# Designing a minibinder against a Streptomyces nucleic acid-binding protein

The starting design was an 87-residue minibinder that laid its beta strands across the helices of the target, a nucleic acid-binding protein from an unclassified Streptomyces. All structures and binding outcomes here were computed, not measured.

Target sequence: MATTYDFPSDLLAGQEELHQVRAELSALLKRLPWSVEPLDGFSDENGWRKIERPASPGWSEDEQAEVEKLRRRERELAVFVSTHRYWAEITGPDRVRARSDLKRTREPADGDGDGPERDA

Starting design: GYMLIMEVYKEMGDIEANVLYAEKDINIDILLFFEKKGNGYLMEAIIGFKGEKYKSPEKYLDAKEIESEEQIKKIALEYIKIIKSLQ

Predicted starting complex, target first:
């Protein structure tokens, strides 16, 4: 029988938004070039093995602003969740379990689909 | 003894380490931010202890100072020493 925790609604909402912001940021970064600034490609064919990196066109101002907005929100939520007053009510090993249960309650998959099953 | 669990989140060269520290009657939560700057990082810690929140001064680190999770863990342990000494 697993221990269940009554997370405050603001903590649950914060964790849920943190999951969504991280997923949105990950998806956006996968669509963007590997570097923010335009950079020439690189290829070293004179060695014992080929090493190469493609050119990057960089990011537009709008793309940079969207990433920064998501990064700022992610940071705000990470602080809110990690330092929530609820954690002061739990001690010892239960804190580790409670943090794990919170993360698994509404975690969106990183591009794989299903989140964990919820206990209601 | 003590228990320390660390989870690391990385994006665009920035690093975020979420650390849960526990021993007998002491529980400390630390969120370390390492923002890529030049050839290193600007580090800031947000620490939760006994319902209070503490914010460290920013500190510049060479990239070699946090090449591994073990190095990040050592930084967290230094903050834990500091917080415990304030009690």
């Amino acid at each position: 029988m697993a221990t269940t925790y009554d997370f405050p609604s603001d903590l649950l909402a914060g964790q849920e938004e943190l999951h969504q912001v991280r997923a949105e940021l990950s998806a956006l970064l996968k669509r963007l070039p590997w570097s923010v600034e335009p950079l020439d490609g690189f290829s070293d064919e004179n060695g014992w093995r080929k090493i190469e990196r493609p050119a990057s066109p960089g990011w537009s101002e709008d793309e940079q602003a969207e990433v920064e907005k998501l990064r700022r929100r992610e940071r705000e939520l990470a602080v809110f969740v990690s330092t929530h007053r609820y954690w002061a009510e739990i001690t010892g090993p239960d804190r580790v379990r409670a943090r794990s249960d919170l993360k698994r309650t509404r975690e969106p998959a990183d591009g794989d689909g299903d989140g964990p099953e919820r206990d209601a | 003894g003590y228990m320390l669990i660390m989870e690391v989140y990385k994006e665009m060269g920035d690093i975020e380490a979420n650390v849960l520290y526990a021993e007998k009657d002491i529980n400390i939560d630390i969120l370390l931010f390492f923002e890529k700057k030049g050839n290193g990082y600007l580090m800031e810690a947000i620490i939760g202890f006994k319902g209070e929140k503490y914010k460290s001064p920013e500190k510049y680190l060479d990239a070699k100072e946090i090449e591994s999770e073990e190095q990040i863990k050592k930084i967290a342990l230094e903050y834990i020493k500091i917080i415990k000494s304030l009690q």

The binder's Leu31, Phe33 and Ile46 gathered around target Val79, while its Ile5 and Leu20 covered target Val96. Acidic binder side chains paired with target Arg22, Arg71, Arg95 and Lys103.

1. The first round tried Tyr9Phe/Asn18Trp in the binder. Tyr9 had rested against target Arg22 and Glu74, and Asn18 had hydrogen-bonded to target Ser82. The pair was predicted to render the binder less potent. No reliable placement emerged, and either the lost polar groups or the added bulk could have been responsible.

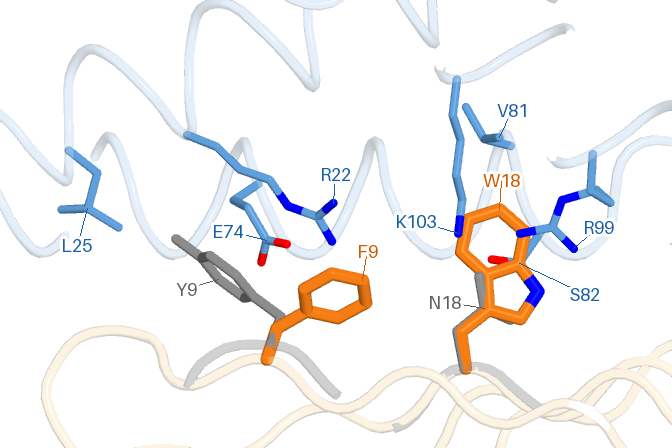
Tyr9Phe/Asn18Trp overlaid on the earlier pose near target Arg22, Glu74 and Ser82, with old side chains gray, new ones orange and target residues blue. Each close-up shows one of several predicted models, with close polar atoms joined by dashes; the description keeps to bonds found in a majority of the models.

2. Met12Ala shortened a loop residue that touched target Leu29, Trp59 and Val67. It probably left the binder holding less tightly, according to the prediction. The pose was uncertain, but this design may have depended on methionine to cover that hydrophobic patch.

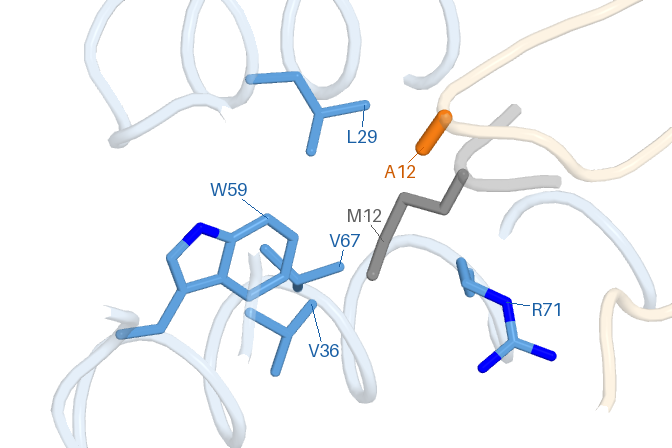
Met12Ala beside target Leu29, Trp59 and Val67.

3. Glu11Arg reversed a first-strand charge lying against target Leu25. Its computed effect, judged against the best design so far, was about neutral. Arginine kept that contact and paired with target Glu74, but binder Tyr9 traded target Arg22 and Glu74 for Pro116, perhaps cancelling the gain. The replacement was not kept.

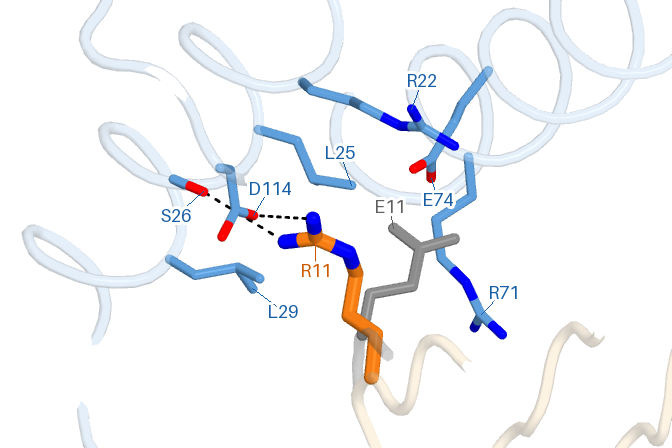
Glu11Arg with target Arg22, Leu25 and Glu74.

4. Ile46Leu reshaped a fourth-strand side chain that leaned on target Val79. It rendered the binder less potent in the prediction. Without a dependable pose, the reason remained a guess: isoleucine's beta branch may have better suited both the strand and the packing.

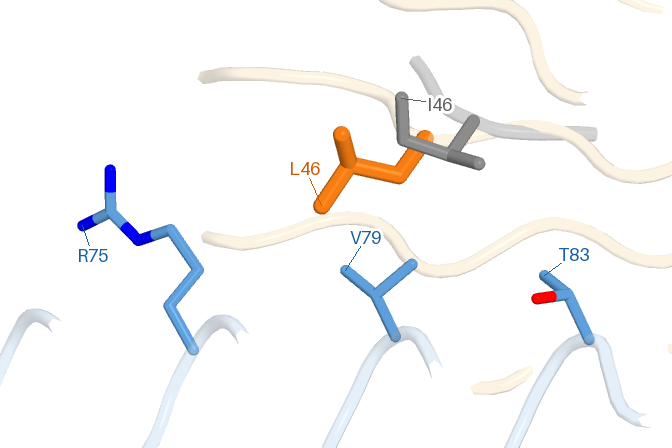
Ile46Leu near target Arg75, Val79 and Thr83.

5. Next came Ile28Leu/Asp29Arg/Lys53Ile. On the third strand, Asp29 had formed a salt bridge with target Arg95, which Ile28 only grazed, while Lys53 had brushed target Val79 and Thr83. The set was expected to leave the binder bound far less tightly. Its position was unresolved; repulsion between the new arginine and target Arg95 was one plausible cause.

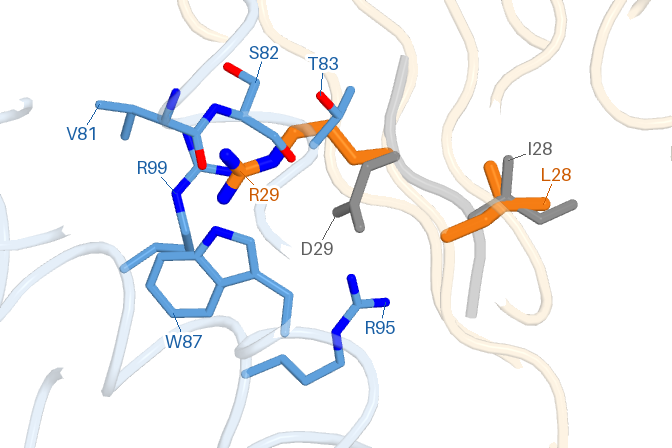
Asp29Arg and Ile28Leu overlaid on the earlier pose, near target Ser82, Arg95 and Arg99.

6. Glu7Tyr replaced the first-strand salt-bridge partner of target Lys103. The predicted effect on binding was roughly neutral. Tyrosine still lay against that lysine and hydrogen-bonded to target Ser100, possibly making up for the lost charge pair. Glu7 stayed.

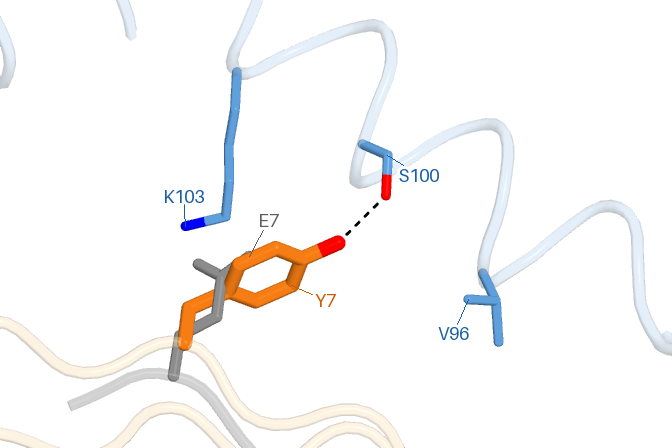
Glu7Tyr beside target Val96, Ser100 and Lys103.

7. Met12Asp/Asn27Glu introduced acids where Met12 had met target Leu29, Trp59 and Val67, and Asn27 had met target Thr91 and Arg95. As modelled, it rendered the binder far less potent. No trustworthy pose was found. Burying a charge in the hydrophobic patch could have been costly, as could lengthening residue 27.

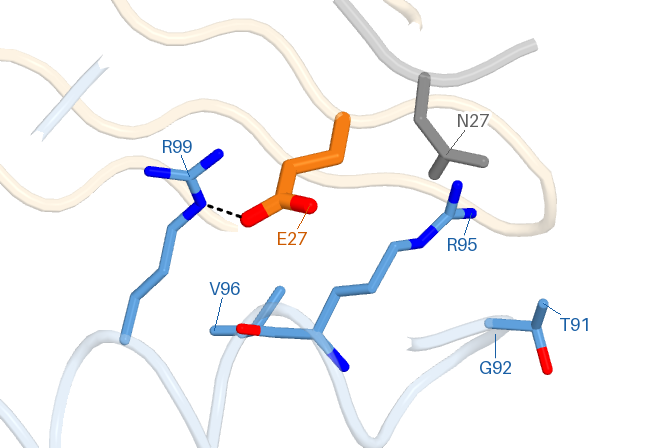
Asn27Glu near target Thr91, Gly92 and Arg95.

8. This round combined Glu16Tyr/Ile28Asp/Gly48Leu. Glu16, on the second strand, had paired with target Arg22 while sitting near the like-charged target Glu74. Ile28 and Gly48 had skimmed target Arg95 and Thr83, respectively. The combination probably loosened binding, by the computation. The new contacts were uncertain, though losing the salt bridge may have outweighed any relief from repulsion.

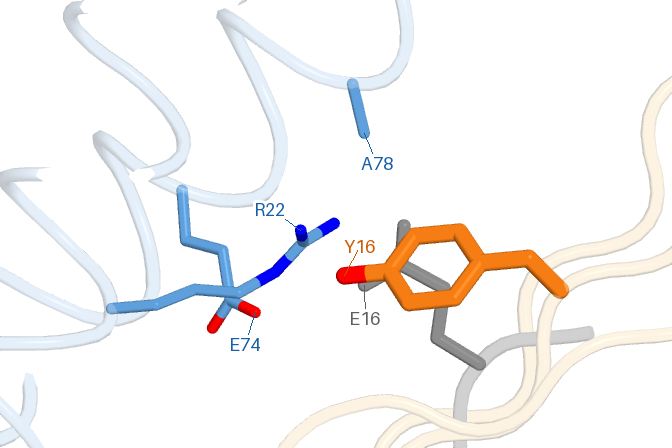
Glu16Tyr with target Arg22, Glu74 and Ala78.

9. Asp29Leu/Lys53Asn changed the acid paired with target Arg95 and the fifth-strand lysine at the fringe of target Val79 and Thr83. Against the best design so far, still the starting one, the effect was a reduction in predicted binding. No clear pose emerged. As in round 5, the lost acid was a suspect, but Lys53 had changed both times.

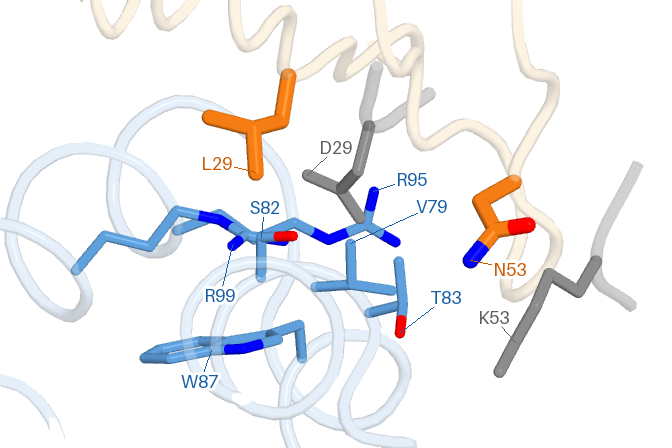
Asp29Leu/Lys53Asn near target Val79, Thr83 and Arg95.

10. Glu11Tyr put an aromatic ring where glutamate had touched target Leu25. It was predicted to render the binder more potent, and was carried forward. Tyrosine reached target Leu25, Leu29 and Glu74, probably covering the leucines better while removing a negative charge near that glutamate. Binder Tyr9 left target Glu74 and hydrogen-bonded to target Arg22, while binder Asn18 lost its bond to target Ser82.

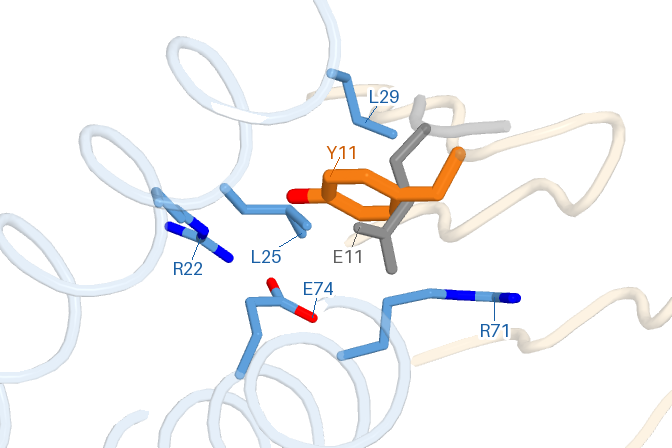
Glu11Tyr among target Leu25, Leu29 and Glu74.

11. Met12Ala/Lys24Asp altered two loops. Met12 now touched target Leu29 and Trp59, and Lys24 just reached target Gly92. The pair probably left the modelled binder holding more tightly, and both were kept. Ala12 retained target Trp59, Asp24 remained peripheral, and target Arg71 switched partners from binder Asp14 to Glu16. Alanine alone had hurt in round 2, so perhaps Tyr11, by covering target Leu29, had made methionine dispensable, or Asp24 suited the basic surface enough to compensate.

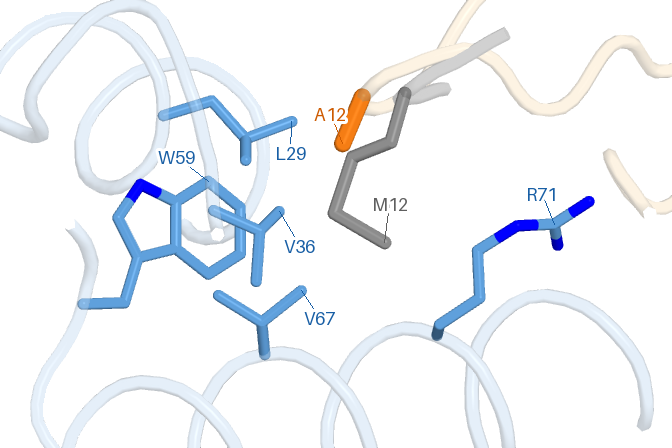
Met12Ala with target Leu29, Trp59 and Arg71.

12. Glu16Asp/Leu31Phe/Glu44Arg spanned three strands. Glu16 had paired with target Arg22 and Arg71, Leu31 had nestled against target Ala78, Val79 and Ser82, and Glu44 had paired with target Arg75. The computed effect was a large reduction in binding. The binder could not be placed reliably; a shortened acid, a crowded centre and a reversed charge were all possible causes.

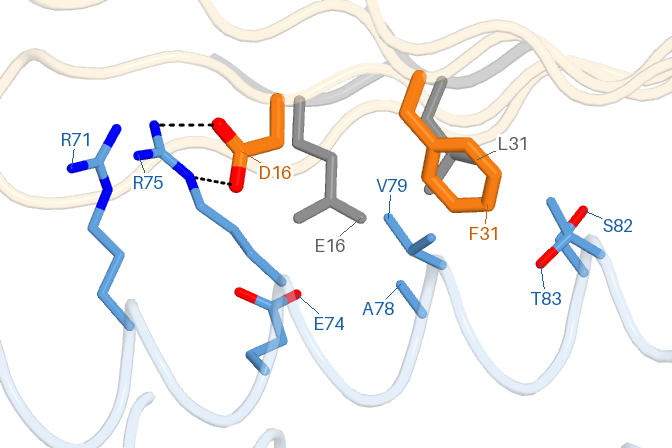
Leu31Phe and Glu16Asp near target Arg71, Ala78, Val79 and Ser82.

13. Asp25Lys/Phe49Tyr/Ile66Val changed two loop residues and a fourth-strand residue, none in steady contact with the target. The set rendered the binder more potent in the prediction and became the best design so far. Only Lys25 reached the target, glancing off Gly92. Binder Glu7 took over target Arg99 from binder Asp29, while binder Asp14 and Asn27 regained target Arg71 and Thr91, respectively. The replacements' own contacts did not explain the gain.

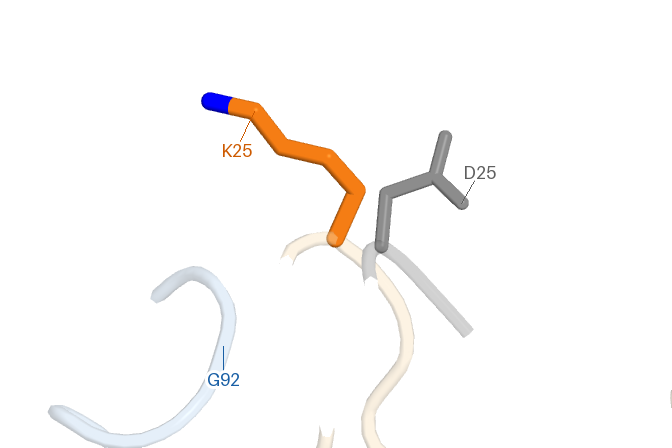
Asp25Lys beside target Gly92.

14. Tyr9Phe/Tyr11Phe removed two first-strand hydroxyls. Tyr9 had hydrogen-bonded to target Arg22, and Tyr11 had covered target Leu25, Leu29 and Glu74. The pair was expected to leave binding far looser. Both rings kept their neighbours, but the hydrogen bond vanished, the binder shifted, and its Glu7 lost target Arg99. Tyr9's hydroxyl, also removed in round 1, may have been an anchor, though neither round isolated it.

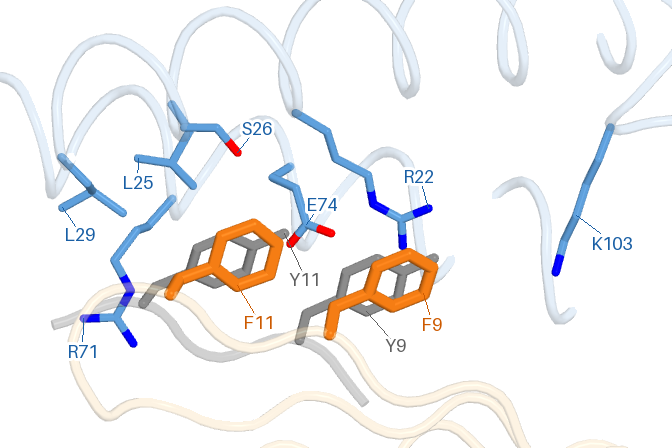
Tyr9Phe/Tyr11Phe with target Arg22, Leu25, Leu29 and Glu74.

15. Glu16Pro replaced the second-strand acid paired with target Arg22. Judged against the best design so far, the effect was a steep drop in predicted binding. No convincing pose remained. Proline could not form the salt bridge and, lacking a backbone amide hydrogen, probably disturbed the strand too.

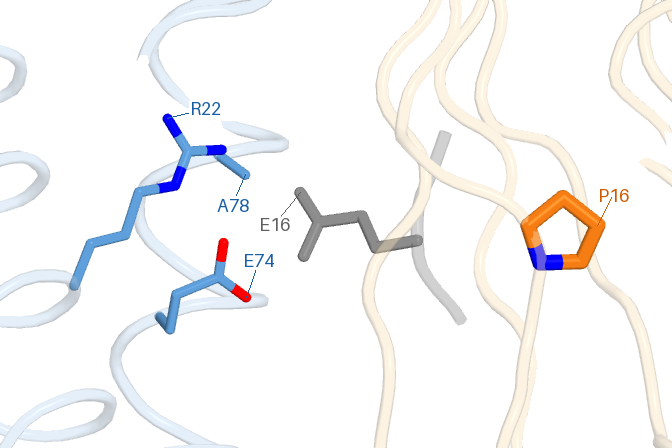
Glu16Pro overlaid on the earlier pose, near target Arg22, Glu74 and Ala78.

16. Asp29Ser/Phe33Ala shortened two third-strand residues. Asp29 had touched target Ser82 and paired with target Arg95, and Phe33 had lain across target Arg75 and Val79. The pair was computed to render the binder far less potent. Its placement was unclear, but it had presumably given up both a charge pair and central hydrophobic packing.

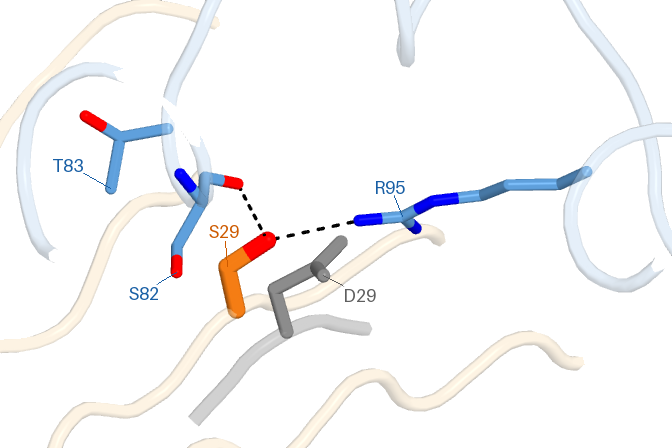
Asp29Ser near target Ser82, Thr83 and Arg95.

17. Asn27Gln added a methylene to a third-strand residue that touched target Thr91, Gly92 and Arg95 and hydrogen-bonded to that glycine's backbone. By the prediction, it probably left the binder holding far less tightly. Glutamine kept only target Arg95, the pose moved, and target Arg99 passed from binder Glu7 to Asp29. The backbone bond apparently required asparagine's shorter reach.

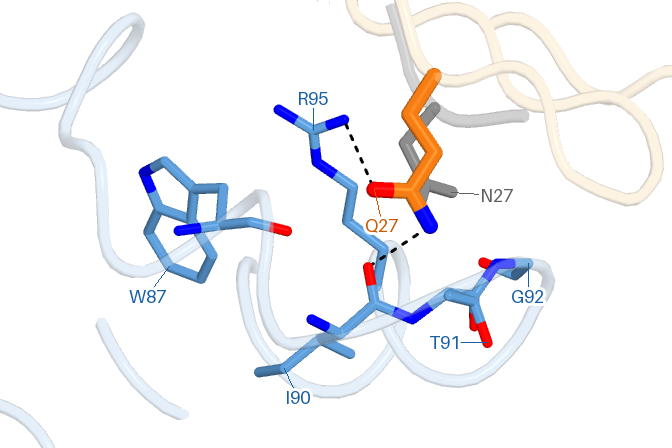
Asn27Gln beside target Thr91, Gly92 and Arg95.

The best design overall came from round 13. It carried Glu11Tyr/Met12Ala/Lys24Asp/Asp25Lys/Phe49Tyr/Ile66Val and was predicted to bind far better than the start, with a confidently modelled interface.

Final design: GYMLIMEVYKYAGDIEANVLYAEDKINIDILLFFEKKGNGYLMEAIIGYKGEKYKSPEKYLDAKEVESEEQIKKIALEYIKIIKSLQ

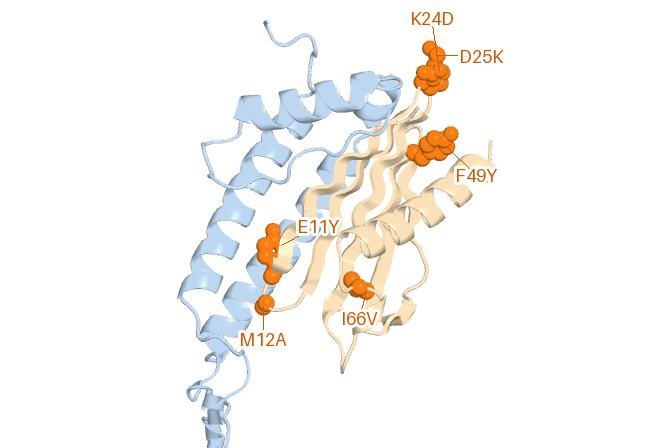
The final complex, with the target pale blue, the binder pale orange and side chains that differ from the start as orange spheres.

The predictions favored a closely fitted hydrophobic centre, with binder Leu31, Phe33 and Ile46 around target Val79. The binder's Met3, Ile5 and Leu20 covered target Val96, though they were never varied. Around these patches, the target's basic residues favored acidic partners: binder Glu7 for Arg99 and Lys103, Asp14 for Arg71, Glu16 for Arg22, Asp29 for Arg95 and Glu44 for Arg75. Position 7 also tolerated tyrosine.

At the ends of the interface, the predictions favored binder Tyr11 over target Leu25 and Leu29, the only gain traced to a single replacement, along with hydrogen bonds from binder Tyr9 to target Arg22 and from binder Asn27 to the target's Gly92 backbone. Position 12 fared best when nonpolar, with alanine succeeding only alongside Tyr11 and Asp24. The clearest things to avoid were proline at 16, a longer side chain at 27 and leucine at 46. Combined replacements also argued against removing the tyrosine hydroxyls, resizing the central hydrophobic residues, or facing the target's arginines with positive charge.